Biochemist: The target is the YokE-like PH domain-containing protein from Eubacteriales: MANQEKYAQQMQDAGVCDARGAALCATVKELPDGSFGMVLLGVKGNDLLIYDTNMKSEPLKLMRTIPLKGVTDFSTTSLMGEILKGYTFRFTSDGFTYSFKNCRRQAFLDVLQQEINK

The starting antibody Fv, numbered sequentially along each chain, is: VH: EVQLVESGGGLVQPGGSLRLSCAASGFTFDSPYMNWVRQAPGKGLEWVGQIISPVTYVTTHYAESVKGRFTISRDDSKNSLYLQMNSLKTEDTAVYYCARALRILLGFDYWGQGTTVTVSS VL: DIVMTQTPLSLSVTPGQPASISCKSSQSLLYDDDFTFLNWVLQKPGQSPQRLIYEVSRRASGVPDRFSGSGSGTDFTLKISRVEAEDVGVYYCMQTYDLPTFGQGTKLEIK

Computed backbone of the complex, before any changes:
């Protein structure tokens, strides 16, 4: 598992997220525009930012910004593989259910939940 | 429509320099990955290098065969990608293509028409 | 660098018959058990290269469904279920797991 504090610092230095609010994840299903793959997620203020990324976990193209105020049905799914592959989580925004897997940074999930519950 | 058009090819002597351009149109020239690929006469495709434009910095990578001699740059205000080729060798003779990668998982989704570079005494 | 090896390098096929091209990588192209960075590129005679297949089996827009890709890890296959005259050209596999590299190409001709 890569050094997740290094990822968070890189995202913060890039202006992409708040200090604890970043994680490398993968899409479970396609985003509304049909894109899929590895993503770098960042919480900045009350927004979730979805960036394309690479093997160095760099934040590349911003693919989508999701306002967290309108989010419903947030849940994390901790199946038998949780420790091995990280967490899966989902939520609904603007009629679309987003789902992400392989999220190994608990601090990110905590920040995300806090912003959703505001 | 998405278009990539290379230019600047020509005949040059070994040790010389040449600058290739790739003009992009039909999309916002903010794609994070732009690549150069070459094809020597009668040969296959060979990746030359890429320029990656992450949110805060720009990174370039090169094939070992051109590292130190070739430099990739881009000018977003002109929707253009450039390849500066220095210390040219006869083995650099090829058609040079620019190619866009919207995301690395999706491969190179658009290719230009190519420009020919001939390095000969 | 990741070395990509194609077989055969040349293929002559009667129209309507199937064709199969193998590509092997010098290391796994699979990331995190989910994504495989293997692509197929076609260069028709006198034309620029064009994307054919990405992520092993996903056809690019406009590519007929007679083209299919399969494989995993280091071993990949491109199949054409029924070869047509317009399918002539050189087929390359390409990886984007690390710095991009191409196979040697497989020239497809009509008998």
């Amino acid at each position: 598992m890569a050094n997740q504090e290094k990822y968070a610092q890189q995202m913060q230095d890039a202006g992409v997220c708040d200090a604890r609010g970043a994680a490398l994840c993968a899409t479970v299903k396609e985003l509304p525009d049909g894109s899929f793959g590895m993503v770098l997620l960042g919480v900045k203020g009350n927004d979730l930012l979805i960036y394309d990324t690479n093997m160095k976990s760099e934040p590349l193209k911003l693919m989508r910004t999701i306002p967290l105020k309108g989010v419903t049905d947030f849940s994390t799914t901790s199946l038998m593989g949780e420790i091995l592959k990280g967490y899966t989580f989902r939520f609904t925004s603007d009629g679309f259910t987003y789902s992400f897997k392989n999220c190994r940074r608990q601090a990110f999930l905590d920040v995300l939940q806090q912003e959703i519950n505001k | 429509e998405v278009q990539l058009v290379e230019s600047g090819g020509g005949l040059v002597q070994p040790g010389g320099s040449l600058r290739l351009s790739c003009a992009a149109s039909g999309f916002t020239f903010d794609s994070p990955y732009m690549n150069w690929v070459r094809q020597a006469p009668g040969k296959g495709l060979e990746w030359v290098g890429q320029i990656i434009s992450p949110v805060t910095y720009v990174t370039t990578h090169y094939a070992e065969s051109v590292k130190g001699r070739f430099t990739i740059s881009r000018d977003d205000s002109k929707n253009s990608l450039y390849l500066q080729m220095n210390s040219l060798k006869t083995e650099d003779t090829a058609v040079y293509y620019c190619a866009r990668a919207l995301r690395i998982l999706l491969g190179f989704d658009y290719w230009g028409q190519g420009t020919t570079v001939t390095v000969s005494s | 660098d990741i070395v990509m090896t194609q077989t055969p390098l040349s293929l002559s096929v009667t129209p309507g018959q199937p064709a199969s091209i193998s590509c092997k990588s010098s290391q796994s192209l699979l990331y995190d058990d989910d994504f495989t960075f293997l692509n197929w590129v076609l260069q028709k005679p006198g034309q620029s290269p064009q994307r054919l297949i990405y992520e092993v089996s996903r056809r690019a827009s406009g590519v007929p469904d007679r083209f299919s890709g399969s494989g995993s890890g280091t071993d990949f296959t491109l199949k054409i279920s029924r070869v047509e005259a317009e399918d002539v050209g050189v087929y390359y596999c390409m990886q984007t797991y690390d710095l991009p590299t191409f196979g040697q190409g497989t020239k497809l001709e009509i008998k």

Structural biologist: Every structure and outcome here is a computed prediction, not a measurement.

Biochemist: Which way does binding move with lysine in place of VH Tyr57 and arginine in place of VL Tyr31?

Structural biologist: Predicted binding stays about level. Lys57 gives up a marginal contact with target Glu58. Arg31 still lies against target Met38 and Met55 and adds a hydrogen bond to the Asn54 backbone, but VL Asp32 loses target Asn102 and Arg104, perhaps offsetting that. The starting design remains our template, the best so far.

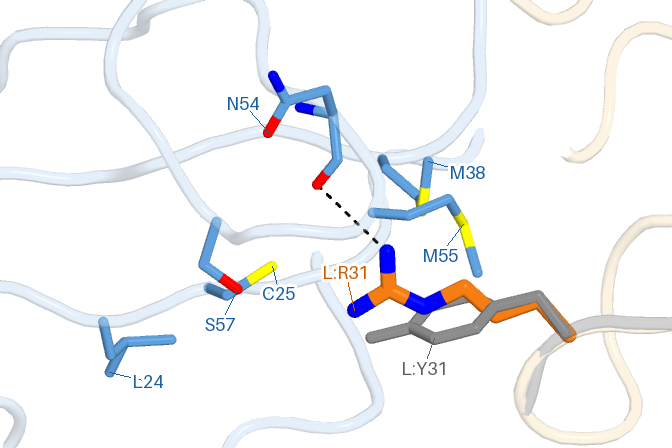
Arginine (orange) in place of VL Tyr31 (gray), with target Met38, Asn54 and Met55 (blue). These views use one predicted model apiece and draw its polar contacts as dashes; only those that persist from model to model count as bonds in the text.

Biochemist: True or false: threonine in place of VH Leu105, with that same VL arginine, binds about as well as the template.

Structural biologist: True, as modelled. Arg31 hydrogen-bonds to target Ser57 and the Asn54 backbone, while the smaller, polar Thr105 loses leucine's contact with target Phe36. The effects may cancel.

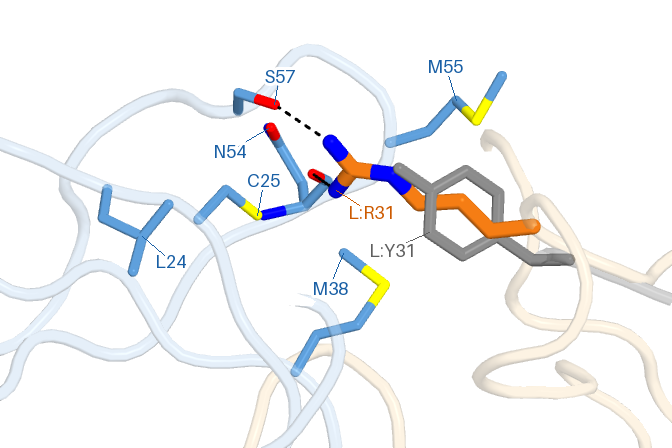
Arginine in place of VL Tyr31, with target Asn54, Met55 and Ser57.

Biochemist: How favorable is binding with threonine in place of VH Arg103 and leucine in place of VL Tyr97?

Structural biologist: Far less favorable, the prediction says. In the template, Arg103 forms a salt bridge with target Asp52, touches Met63 and hydrogen-bonds to the Phe36 and Met38 backbones, while Tyr97 meets target Met55. Threonine lacks arginine's reach and charge, a plausible cause, but the variant cannot be placed reliably, so its contacts are unknown.

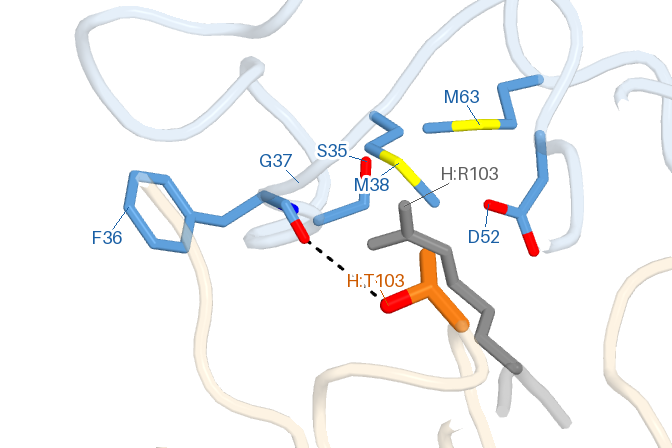
Threonine in place of VH Arg103, with target Phe36, Met38 and Asp52.

Biochemist: Summarize the effect of tryptophan in place of VL Tyr31 and glycine in place of VL Asp33.

Structural biologist: Enhanced predicted binding, making this the template. Trp31 covers target Met38 and Met55 as tyrosine does, and Gly33 gives up a salt bridge to target Lys85. These contacts don't explain the gain.

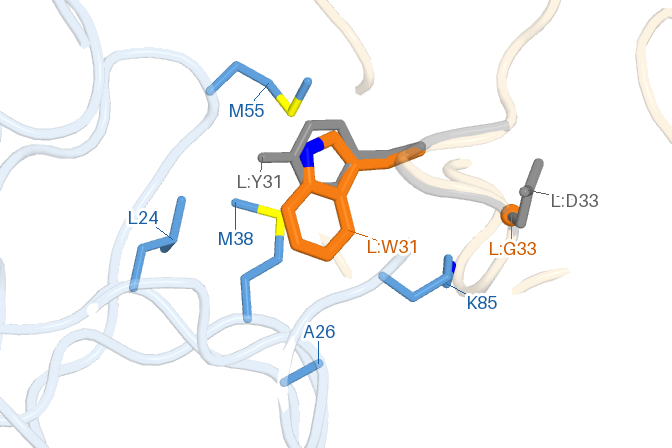
Tryptophan and glycine in place of VL Tyr31 and Asp33, with target Met38, Met55 and Lys85.

Biochemist: Is binding preserved with phenylalanine in place of VH Thr56 and glutamine in place of VL Asp34?

Structural biologist: No, it is predicted to fall sharply. Phe56 keeps target Pro59 and adds Ala14. Neutral Gln34 trades salt bridges to target Lys85 and Lys101, plus a hydrogen bond to Asn102, for hydrogen bonding to Lys101. VH Ile104 also leaves target Asn54. Either substitution could be responsible.

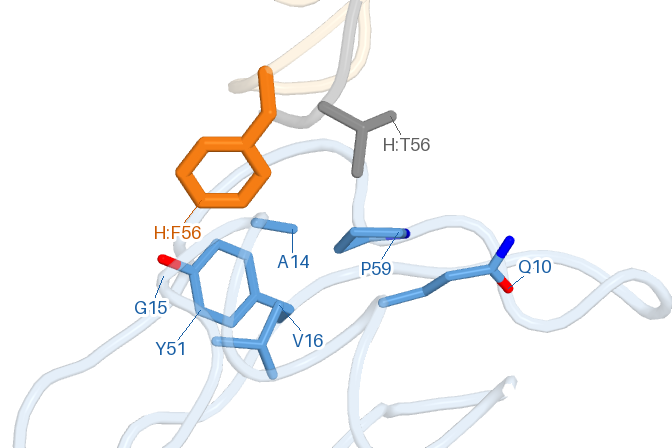
Phenylalanine in place of VH Thr56, with target Ala14 and Pro59.

Biochemist: Is serine in place of VH Asp30, with asparagine in place of VH Pro54, a gain or a loss?

Structural biologist: Neither, by prediction. Asn54 touches target Leu60 as proline does. Ser30 drops the salt bridge to target Lys61, suggesting that pairing is dispensable.

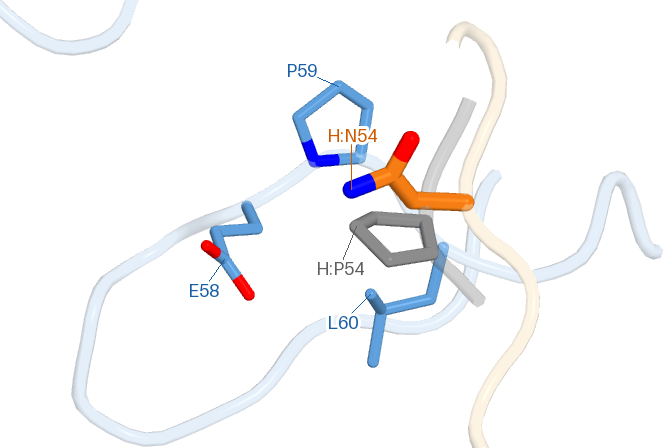
Asparagine in place of VH Pro54, with target Glu58, Pro59 and Leu60.

Biochemist: Where does binding go with histidine in place of VH Pro54 and arginine in place of VH Tyr57?

Structural biologist: Upward in the prediction, so both join the template. His54 keeps target Leu60 and reaches Glu58, and Arg57 forms a salt bridge with that glutamate, which tyrosine only grazes. VH Val55 gains target Leu60, though VH Ile104 loses target Asn54 and VL Asp32 loses target Asn102. Engaging the glutamate probably helps, but this trial cannot apportion credit.

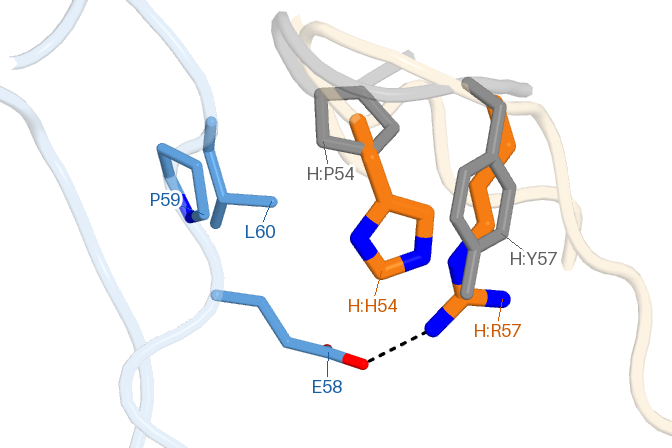
Histidine and arginine in place of VH Pro54 and Tyr57, with target Glu58 and Leu60.

Biochemist: True or false: methionine in place of VH Leu105 and leucine in place of VL Asp34 leave binding about equal.

Structural biologist: True, as computed, so the template stands. Met105 touches target Gly37 as well as Phe36. Leu34 rests against target Lys101 and Asn102 without aspartate's polar bonds. Elsewhere, VL Asp32 regains target Asn102, while links from VH Val55 to target Leu60, VH Arg103 to Ser35 and VL Arg58 to Glu30 disappear. Apparently VL position 34 can do without its charge here.

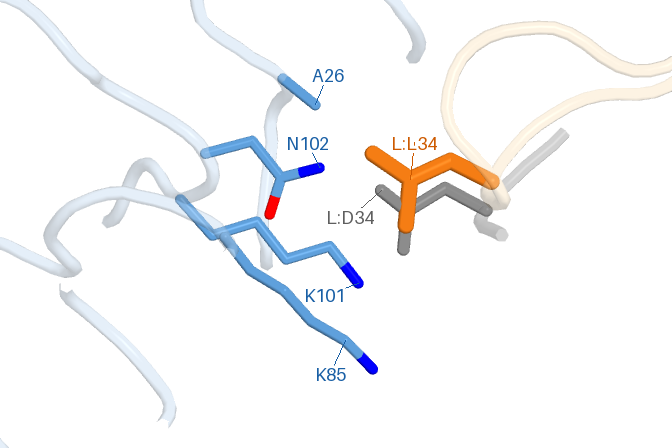
Leucine in place of VL Asp34, with target Lys85, Lys101 and Asn102.

Biochemist: How do isoleucine in place of VL Phe35 and serine in place of VL Arg58 affect the favorability of binding?

Structural biologist: It drops steeply in the prediction. Phe35 spans target Ala26, Phe36, Gly37 and Met38, whereas Ile35 reaches only Met38. Ser58 loses arginine's salt bridge to target Glu30 and its contact with Phe36. The smaller side chains probably leave this patch poorly covered.

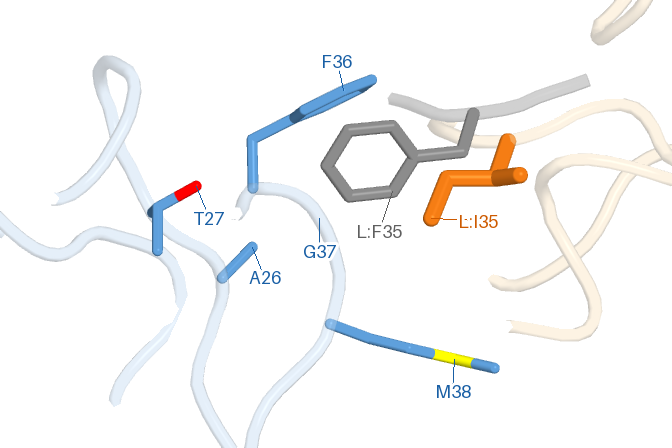
Isoleucine in place of VL Phe35, with target Ala26, Phe36, Gly37 and Met38.

Biochemist: Sum up putting tyrosine back in place of VL Trp31.

Structural biologist: Stronger predicted binding, and the template takes it. Both rings contact target Met38 and Met55, so the reason is unclear. This lone substitution hints that VL Gly33 drives the earlier gain, although VH differs between those trials.

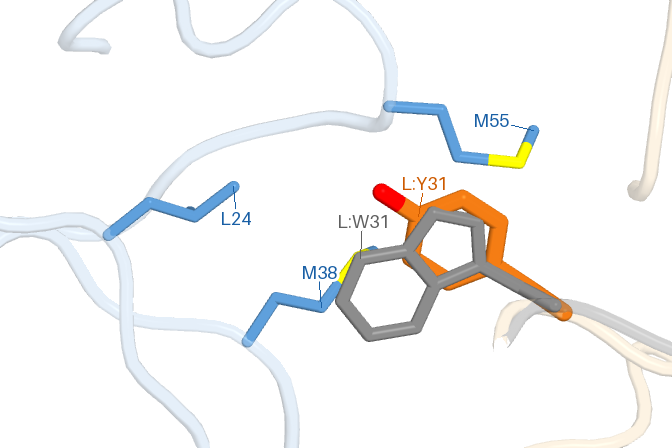
Tyrosine in place of VL Trp31, with target Leu24, Met38 and Met55.

Biochemist: Does binding hold with phenylalanine in place of VL Tyr31 and tyrosine in place of VL Asp34?

Structural biologist: No, it is expected to be much weaker. Phe31 keeps the target methionines. Tyr34 touches and hydrogen-bonds to target Lys101, but the lysine salt bridges and the Asn102 bond go. VL Asp32 also loses target Lys85, and VL Glu55 loses target Phe36. Since leucine is tolerated at VL position 34, lost charge alone seems an incomplete explanation.

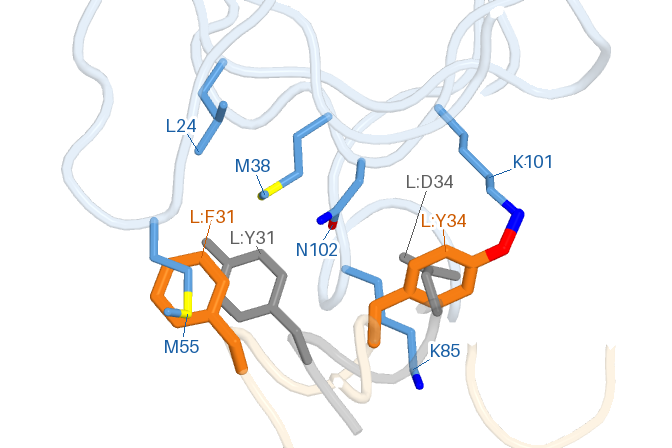
Phenylalanine and tyrosine in place of VL Tyr31 and Asp34, with target Met38, Met55 and Lys101.

Biochemist: Gain or loss: phenylalanine in place of VL Tyr54 and leucine in place of VL Arg58?

Structural biologist: Neither is predicted, so the template stays. Framework residue Phe54 and Leu58 both keep contact with target Phe36, though VL Glu55 loses it. The salt bridge to target Glu30 goes, as does VH His54's hydrogen bond to target Glu58. Packing may matter more than charge at VL position 58.

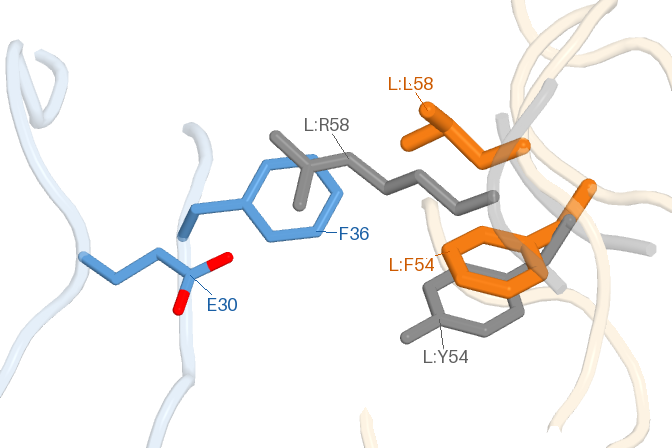
Phenylalanine and leucine in place of VL Tyr54 and Arg58, with target Glu30 and Phe36.

Biochemist: Which way does binding shift with tryptophan in place of VH Asp30 and leucine in place of VL Phe35?

Structural biologist: Downward, as modelled. Trp30 stays against target Lys61, exchanging the salt bridge for a backbone hydrogen bond. Leu35 touches target Thr27 and Gly37 but leaves Ala26, Phe36 and Met38. Contacts elsewhere with target Ala14, Leu60 and Lys85 also lapse. The flat ring again seems useful, though no trial isolates it.

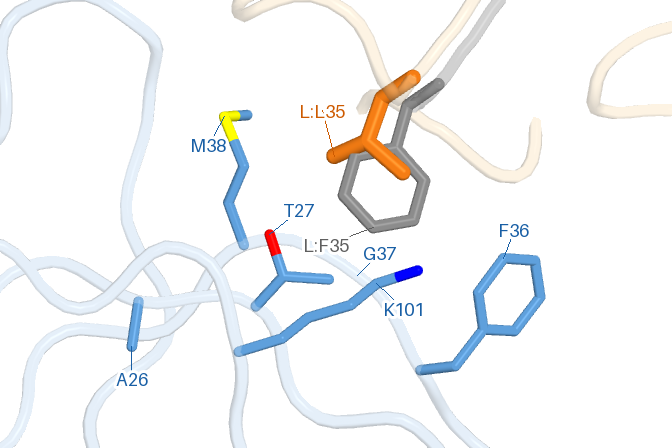
Leucine in place of VL Phe35, with target Thr27, Phe36 and Gly37.

Biochemist: True or false: lysine in place of VH Arg57 and tyrosine in place of VL Asp32 roughly match the template.

Structural biologist: False; predicted binding is weaker. Lys57 keeps the salt bridge to target Glu58. Tyr32 lies against target Asn102 and Arg104, hydrogen-bonding to the latter, but loses the Arg104 salt bridge and a backbone hydrogen bond with Lys85. VL Asp34 loses that lysine too. Poorer pairing with this basic patch may contribute.

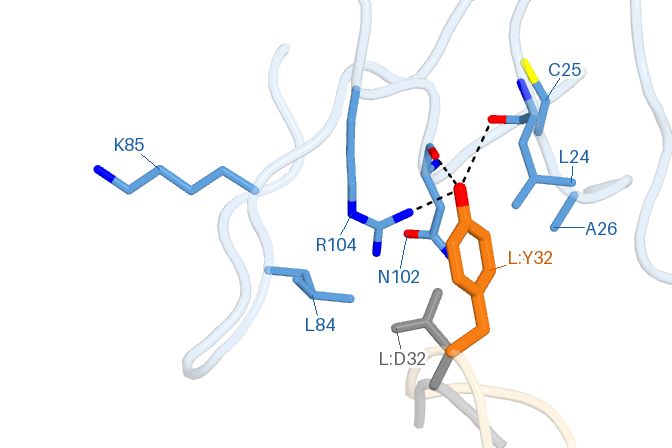
Tyrosine in place of VL Asp32, with target Lys85, Asn102 and Arg104.

Biochemist: Which design is best overall?

Structural biologist: The one carrying VH His54, VH Arg57 and VL Gly33. It is predicted to bind far better than the start, with moderate confidence in its interface: VH: EVQLVESGGGLVQPGGSLRLSCAASGFTFDSPYMNWVRQAPGKGLEWVGQIISHVTRVTTHYAESVKGRFTISRDDSKNSLYLQMNSLKTEDTAVYYCARALRILLGFDYWGQGTTVTVSS VL: DIVMTQTPLSLSVTPGQPASISCKSSQSLLYDGDFTFLNWVLQKPGQSPQRLIYEVSRRASGVPDRFSGSGSGTDFTLKISRVEAEDVGVYYCMQTYDLPTFGQGTKLEIK

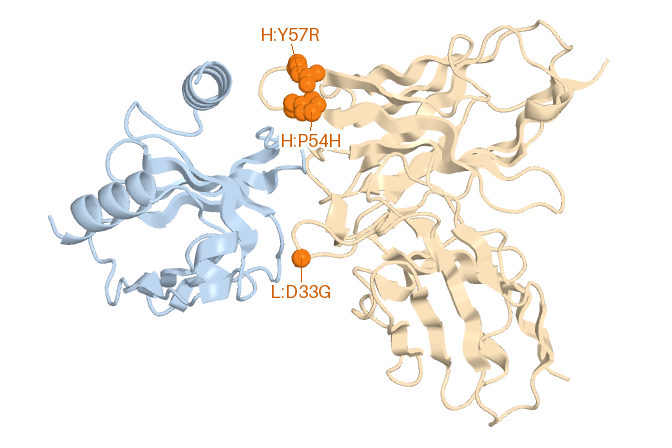
The final complex, with the target pale blue, the binder pale orange and substituted side chains as orange spheres.

Biochemist: What does this target want from a binder?

Structural biologist: In VH, the predictions favor a long, positive Arg103 reaching target Asp52 and nearby backbone, with His54 and Arg57 around target Glu58. In VL, they favor Tyr31 over tryptophan against target Met38 and Met55, aromatic Phe35 across the target's Phe36 patch, and a side chain at 58 long enough to reach that ring. Acidic VL Asp32 and Asp34, flanking Gly33, suit target Lys85, Lys101 and Arg104.

They disfavor shrinking VH Arg103 or VL Phe35, tyrosine at VL 32 or 34, and glutamine at VL 34, though each warning rests on paired substitutions.